# Designing a minibinder for a bacterial four helix bundle protein

The target is a bacterial four helix bundle protein, or possibly one domain of it: MNNLVLNSKYPLEERTAKFGEDIIRFCSGLSLNTITQPVVNQLIRSGTGIGANYMEANGGSSRKDFQNKIYICKKETQETKHWLRMMKVCFPERLDTIEKLWAEAQELTLIFSKIVSTLKNGKELVKTSN

The starting binder, our first reference: LQELLKKVIEDVVEANGGKLTPRQIRNLPDIAFTLFMYIRRFPDPDDEGGEPSEESDERQLRAIAEFLMQ

Predicted complex (target, then binder):
Amino acid sequence: MNNLVLNSKYPLEERTAKFGEDIIRFCSGLSLNTITQPVVNQLIRSGTGIGANYMEANGGSSRKDFQNKIYICKKETQETKHWLRMMKVCFPERLDTIEKLWAEAQELTLIFSKIVSTLKNGKELVKTSN
Amino acid sequence: LQELLKKVIEDVVEANGGKLTPRQIRNLPDIAFTLFMYIRRFPDPDDEGGEPSEESDERQLRAIAEFLMQ
């Protein structure tokens, strides 16, 4: 089985997984010190956590569990933007890559924000087709 | 299903004549598909229990995409 099977079911699973991979790949090339290591650790945790929580949402057994996990995805995207801002100070020579990662984190924030708001109006979604 | 999603999104975007930003257009498939799969996983208990079809999937995806335009 290759990655095409995963993409056919949930496109956002691949997008969030790829983002986590990009975070790992970027961080793997960094030379760390006592100050930068905690920041990089937090970026990796939050950046890879977006996809992990989305996978948990898709594996959940209830509407409420799904909604809660999507909300966590949104929070992780916002936290990731914060750590990427901190990374601009830690690695100013890597600004180009940091900005690209920030832009994708912002896209994911907007995606999850829209999903969260639409789920809060879930009855409206079904009923508006009236 | 991915081809159906693409077709539905393109149709809905065209029908709304530039009301969406390029960013919104790029992100609409991820949002719409996630919501579509959510609705399929947790259906209305009164649902016919029938087999899904490309026509019913298309209608539901279109309704979701149009709702997101509001």

All structures and binding outcomes here are computed predictions rather than measurements.

1. Problem: The first candidate puts alanine in place of Arg23, which forms a salt bridge with target Glu107, and histidine in place of Phe42, a loop residue lying against target Ser61, Ser62 and Arg63. Is that a gain, a loss or a wash? Solution: A predicted wash, so the reference stays. Ala23 gives up the bridge, while His42 keeps the loop's contacts. Neither original side chain appears essential.

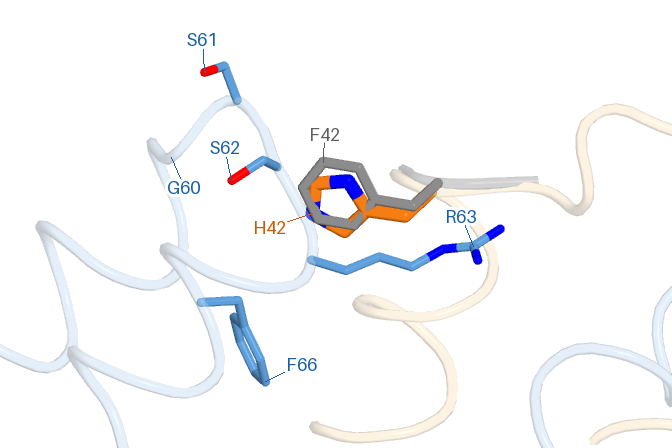
Histidine (orange) in place of Phe42 (gray), with target Ser61, Ser62 and Arg63 (blue). These views use one predicted model apiece and draw its polar contacts as dashes; the text follows the consensus of the predictions, so the two can differ.

2. Problem: Next comes tryptophan in place of Phe33, which sits in the binder's second helix and touches target Lys9, Tyr10 and Pro11. What is the verdict? Solution: Neutral in the prediction, and the edit is dropped. Trp33 keeps the Pro11 contact and hydrogen-bonds to the backbone of target Lys9, perhaps just offsetting the packing it loses.

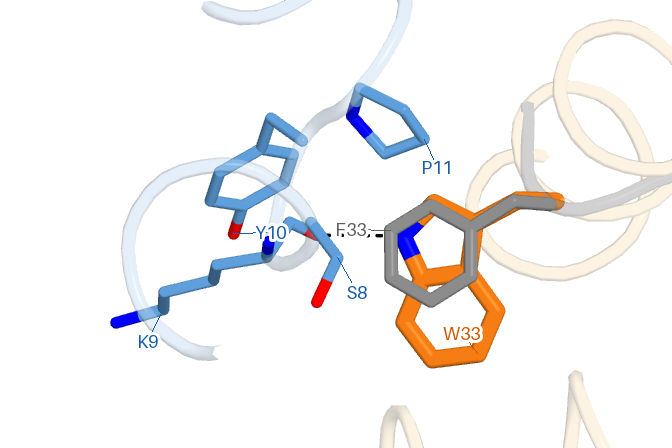
Tryptophan in place of Phe33, with target Lys9, Tyr10 and Pro11.

3. Problem: This candidate has aspartate in place of Asn27, which hydrogen-bonds to target Arg15 and Glu107, and tyrosine in place of Met37, which rests on target Tyr10. Both sit in the second helix. What happens to binding? Solution: A predicted reduction. Asp27 forms a salt bridge with Arg15 but brings a negative charge near Glu107, while Tyr37 moves onto target Lys9. Either repulsion or altered packing could be responsible.

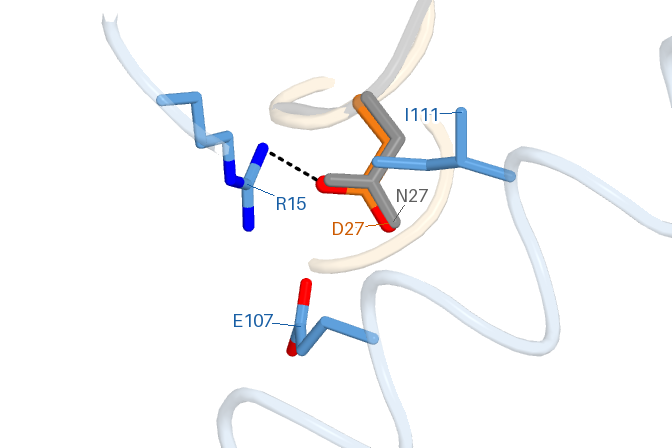
Aspartate in place of Asn27, with target Arg15, Glu107 and Ile111.

4. Problem: Take glutamine in place of Met37, beside target Tyr10, and tryptophan in place of Tyr38, which contacts target Arg63, Phe66 and Leu119 and hydrogen-bonds to Gln67. Does this outperform the reference? Solution: No, it is predicted to underperform. Both new residues keep their packing partners, but the Gln67 bond disappears. That may matter, as may the greater polarity of Gln37.

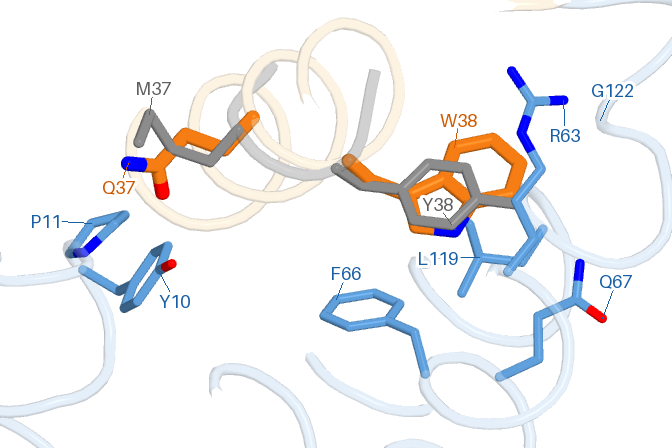
Glutamine and tryptophan in place of Met37 and Tyr38, with target Tyr10, Phe66 and Gln67.

5. Problem: The second helix gets glutamate in place of Asp30, which touches target Leu12 and pairs with Arg15, and phenylalanine in place of Leu35, which meets target Thr118 and Leu119. Should we expect a boost? Solution: No, expect a decline. Glu30 keeps the salt bridge but leaves Leu12, and binder Asn27 loses its bond to Arg15. Phe35 additionally reaches target Ile115 and Leu125, apparently without compensating.

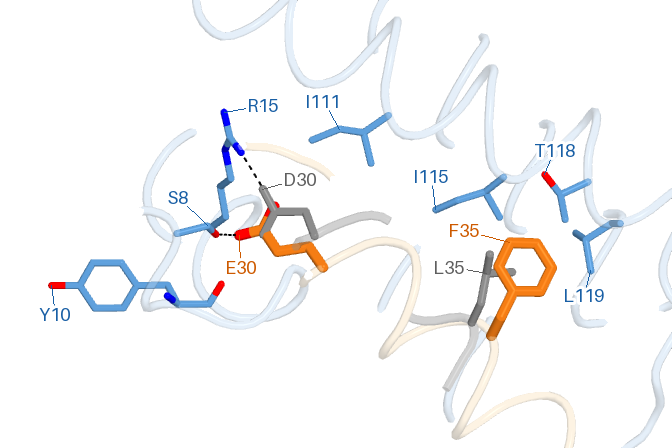
Glutamate and phenylalanine in place of Asp30 and Leu35, with target Arg15, Thr118 and Leu119.

6. Problem: Consider leucine in place of Arg23 and phenylalanine in place of Asp30, whose salt bridges go to target Glu107 and Arg15 respectively. Would switching to this candidate help? Solution: Yes, a predicted improvement, and it becomes the reference. Both bridges go, but Leu23 still touches Glu107, and Phe30 spreads across target Val5, Pro11, Leu12 and Arg15. Covering this largely nonpolar patch plausibly helps, though neither edit is tested alone.

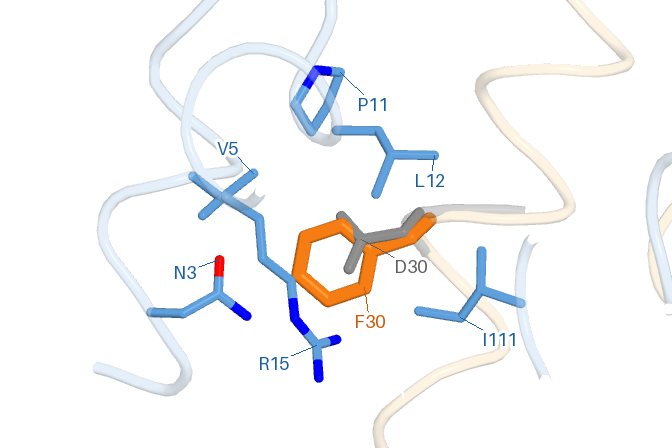
Phenylalanine in place of Asp30, with target Val5, Pro11, Leu12 and Arg15.

7. Problem: The edit is phenylalanine in place of Pro29, a second-helix residue that only grazes target Leu6. Gain, loss or wash? Solution: A predicted gain, carried into the reference. Phe29 settles against target Pro11. Target Glu107 also regains its hydrogen bond to binder Asn27 while losing a salt bridge to binder Arg26. The added nonpolar contact probably helps, and removing proline may steady the helix.

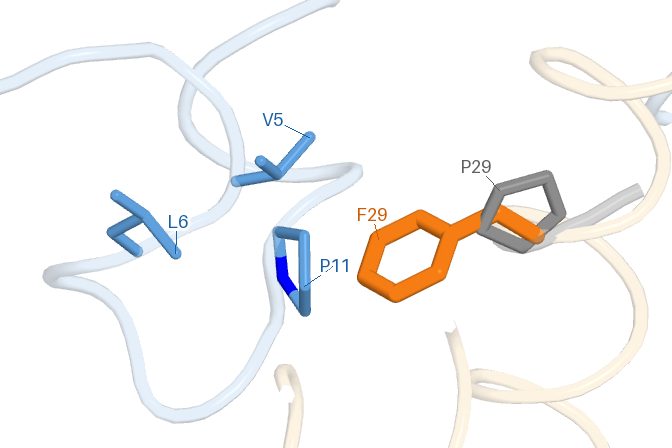
Phenylalanine in place of Pro29, with target Val5, Leu6 and Pro11.

8. Problem: This candidate has arginine in place of Leu23, which touches target Glu107, and tryptophan in place of Phe33, which now contacts only target Pro11. The verdict? Solution: Predicted to be beneficial, so both edits join the reference. Arg23 recovers its salt bridge, and Trp33 adds a hydrogen bond to the backbone of target Lys9 while keeping Pro11. Since tryptophan is neutral in candidate 2, the benefit may come from arginine, from tryptophan's changed surroundings, or both.

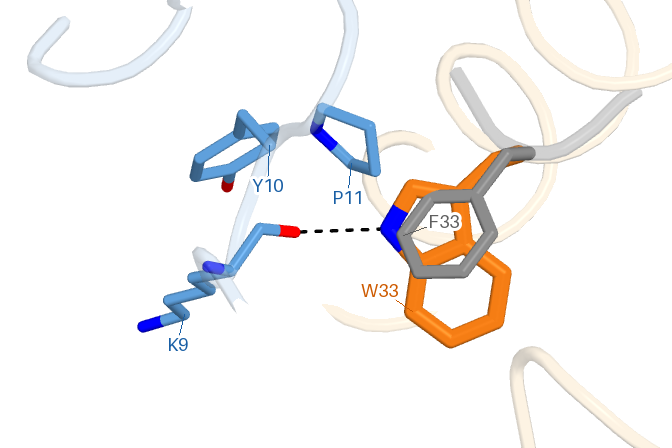
Tryptophan in place of Phe33, with target Lys9, Tyr10 and Pro11.

9. Problem: Now try tyrosine in place of Asn27, which hydrogen-bonds to target Arg15 and Glu107, and tryptophan in place of Tyr38, the partner of target Gln67. How does binding respond? Solution: With a large predicted reduction. The binder cannot be placed reliably, so contacts offer no explanation. The larger rings may simply fit poorly.

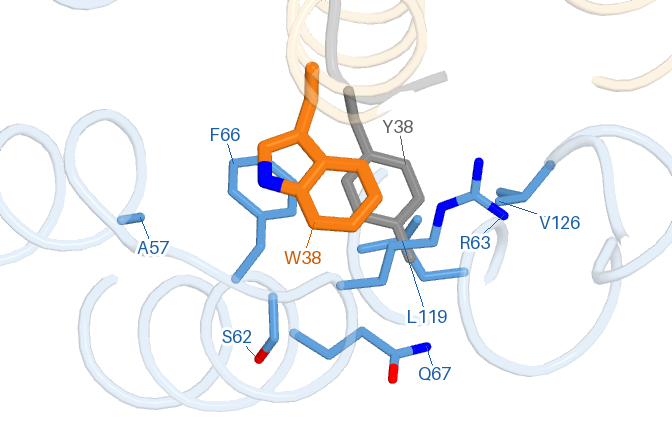
Tryptophan in place of Tyr38, with target Arg63, Phe66, Gln67 and Leu119.

10. Problem: Here we have serine in place of Thr34, which hydrogen-bonds to target Tyr54 and leans on it and Ile115, plus glutamate in place of Asp47, a loop residue touching target Ser129. Does this beat the reference? Solution: No, they are predicted to perform alike, and the reference stays. Ser34 keeps the hydrogen bond without the packing, and Glu47 finds no lasting partner. The lost contacts seem to contribute little.

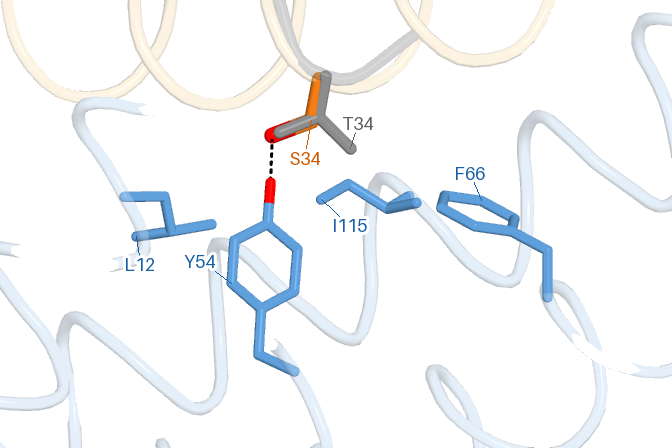
Serine in place of Thr34, with target Tyr54 and Ile115.

11. Problem: The edits are arginine in place of Met37, which lies against target Lys9 and Tyr10, and isoleucine in place of Tyr38, which engages target Arg63, Phe66, Gln67 and Leu119. Is a boost likely? Solution: No, expect a steep decline. Of those partners, Arg37 keeps only Tyr10 and Ile38 only Phe66. Isoleucine probably lacks the reach for this site, although arginine may share the blame.

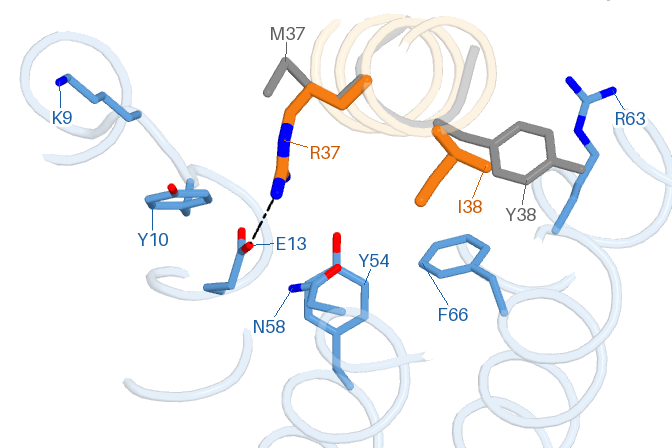
Arginine and isoleucine in place of Met37 and Tyr38, with target Tyr10, Arg63 and Phe66.

12. Problem: Take aspartate in place of Ile31, nestled against target Ile111, Lys114 and Ile115, and isoleucine in place of Thr34, which hydrogen-bonds to target Tyr54. Would adopting this candidate improve things? Solution: No, it is a major predicted setback, with no dependable model of the complex. Burying a charge among nonpolar residues and losing threonine's hydroxyl are both possible causes.

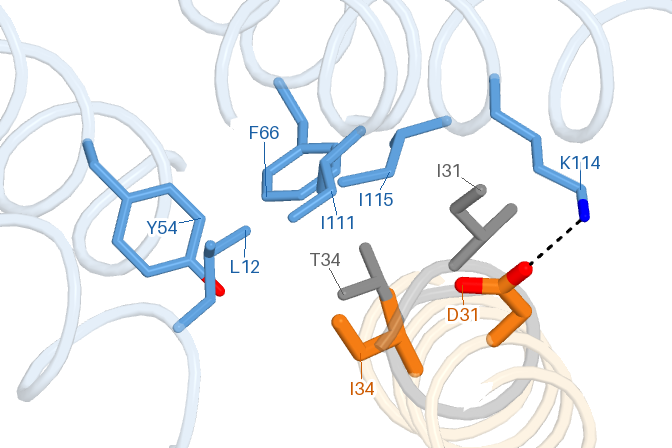
Aspartate and isoleucine in place of Ile31 and Thr34, with target Tyr54, Ile111 and Ile115.

13. Problem: The only edit is leucine in place of Phe42, which lies along target Ser61, Ser62 and Arg63. Gain, loss or wash? Solution: A predicted wash, so Phe42 stays. Leu42 preserves that packing and the hydrogen bond from its own backbone to target Arg63, suggesting that a ring is optional here.

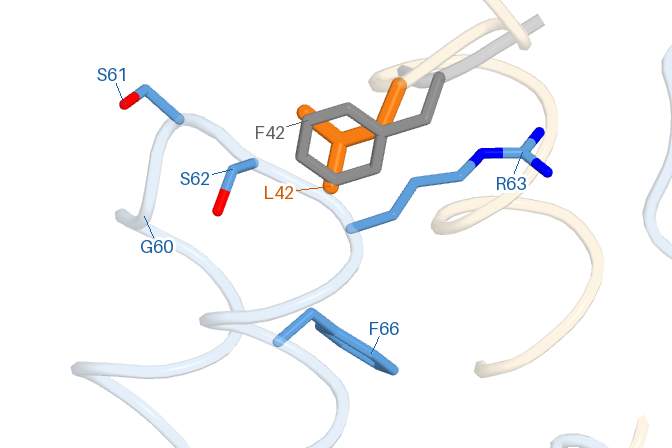
Leucine in place of Phe42, with target Ser61, Ser62 and Arg63.

14. Problem: This candidate pairs tyrosine in place of Met37, beside target Lys9 and Tyr10, with leucine in place of Phe42, beside target Ser61 through Arg63. What is the verdict? Solution: Predicted to be strongly detrimental. Tyr37 contacts target Tyr10 and Phe66, and the binder shifts: Leu42 leaves both serines, Phe29 leaves target Pro11, and Trp33 loses its bond to target Lys9. Because Leu42 alone is neutral, the likely cause is bulky Tyr37, alone or in combination.

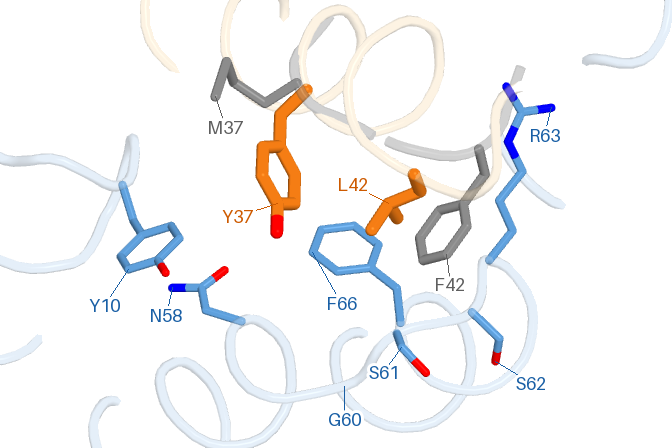
Tyrosine and leucine in place of Met37 and Phe42, with target Tyr10, Arg63 and Phe66.

15. Problem: Consider glutamine in place of Tyr38, which meets target Arg63, Phe66 and Leu119 and hydrogen-bonds to Gln67. Does it outperform the reference? Solution: No, it is predicted to fall far behind. Gln38 retains only Phe66, and binder Thr34 stops packing against target Tyr54. This single edit suggests that tyrosine's ring and hydroxyl together anchor the site.

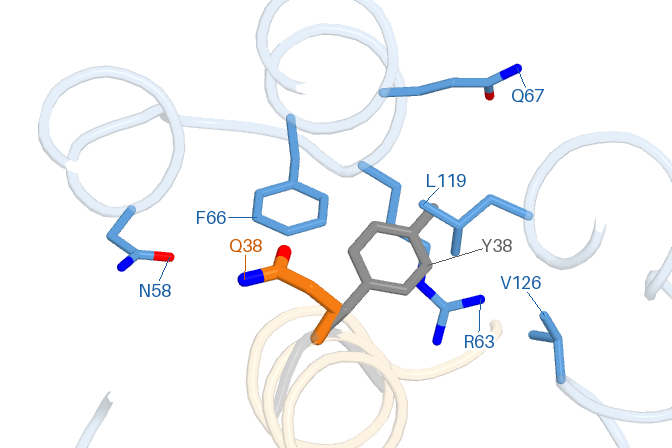
Glutamine in place of Tyr38, with target Arg63, Phe66, Gln67 and Leu119.

16. Problem: Try asparagine in place of Arg41, which hydrogen-bonds to the target backbone at Ala57, Asn58 and Gly60, and glutamate in place of Phe42, which covers target Ser61 through Arg63. Would this swap help? Solution: No, it is a predicted setback. Asn41 only brushes target Tyr10, and Glu42 scarcely reaches the two serines. The lost hydrogen bonds, the lost packing or both probably explain it.

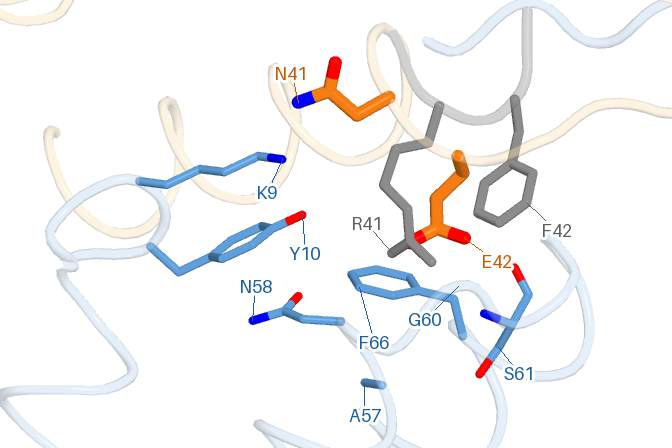
Asparagine and glutamate in place of Arg41 and Phe42, with target Ala57, Asn58, Gly60 and Ser61.

The best design overall is candidate 8, predicted to bind far better than the start. It differs by Phe29, Phe30 and Trp33, with the original Arg23 restored.

Its sequence: LQELLKKVIEDVVEANGGKLTPRQIRNLFFIAWTLFMYIRRFPDPDDEGGEPSEESDERQLRAIAEFLMQ

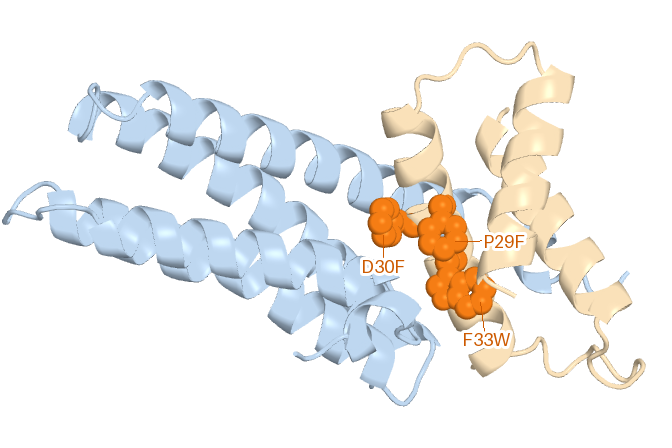
The final complex, with the target pale blue, the binder pale orange and side chains that differ from the start as orange spheres.

So what does this target want? The predictions favor an interface carried by the binder's second helix, with aromatic side chains at positions 29, 30 and 33 gathered around target Pro11. They also favor keeping Tyr38 against target Arg63, Phe66, Gln67 and Leu119, since every candidate replacing it fares worse.

With less certainty, because the edits come in pairs, they favor neutral Asn27 between target Arg15 and Glu107, aliphatic residues at binder positions 31 and 35, a small hydroxyl side chain at 34, flexible methionine at 37, and Arg41 reaching the target backbone. Binder position 42 accepts phenylalanine, leucine or histidine. The predictions count against candidates with negative charges at 27, 31 or 42, or bulky rings at 27, 35 or 37.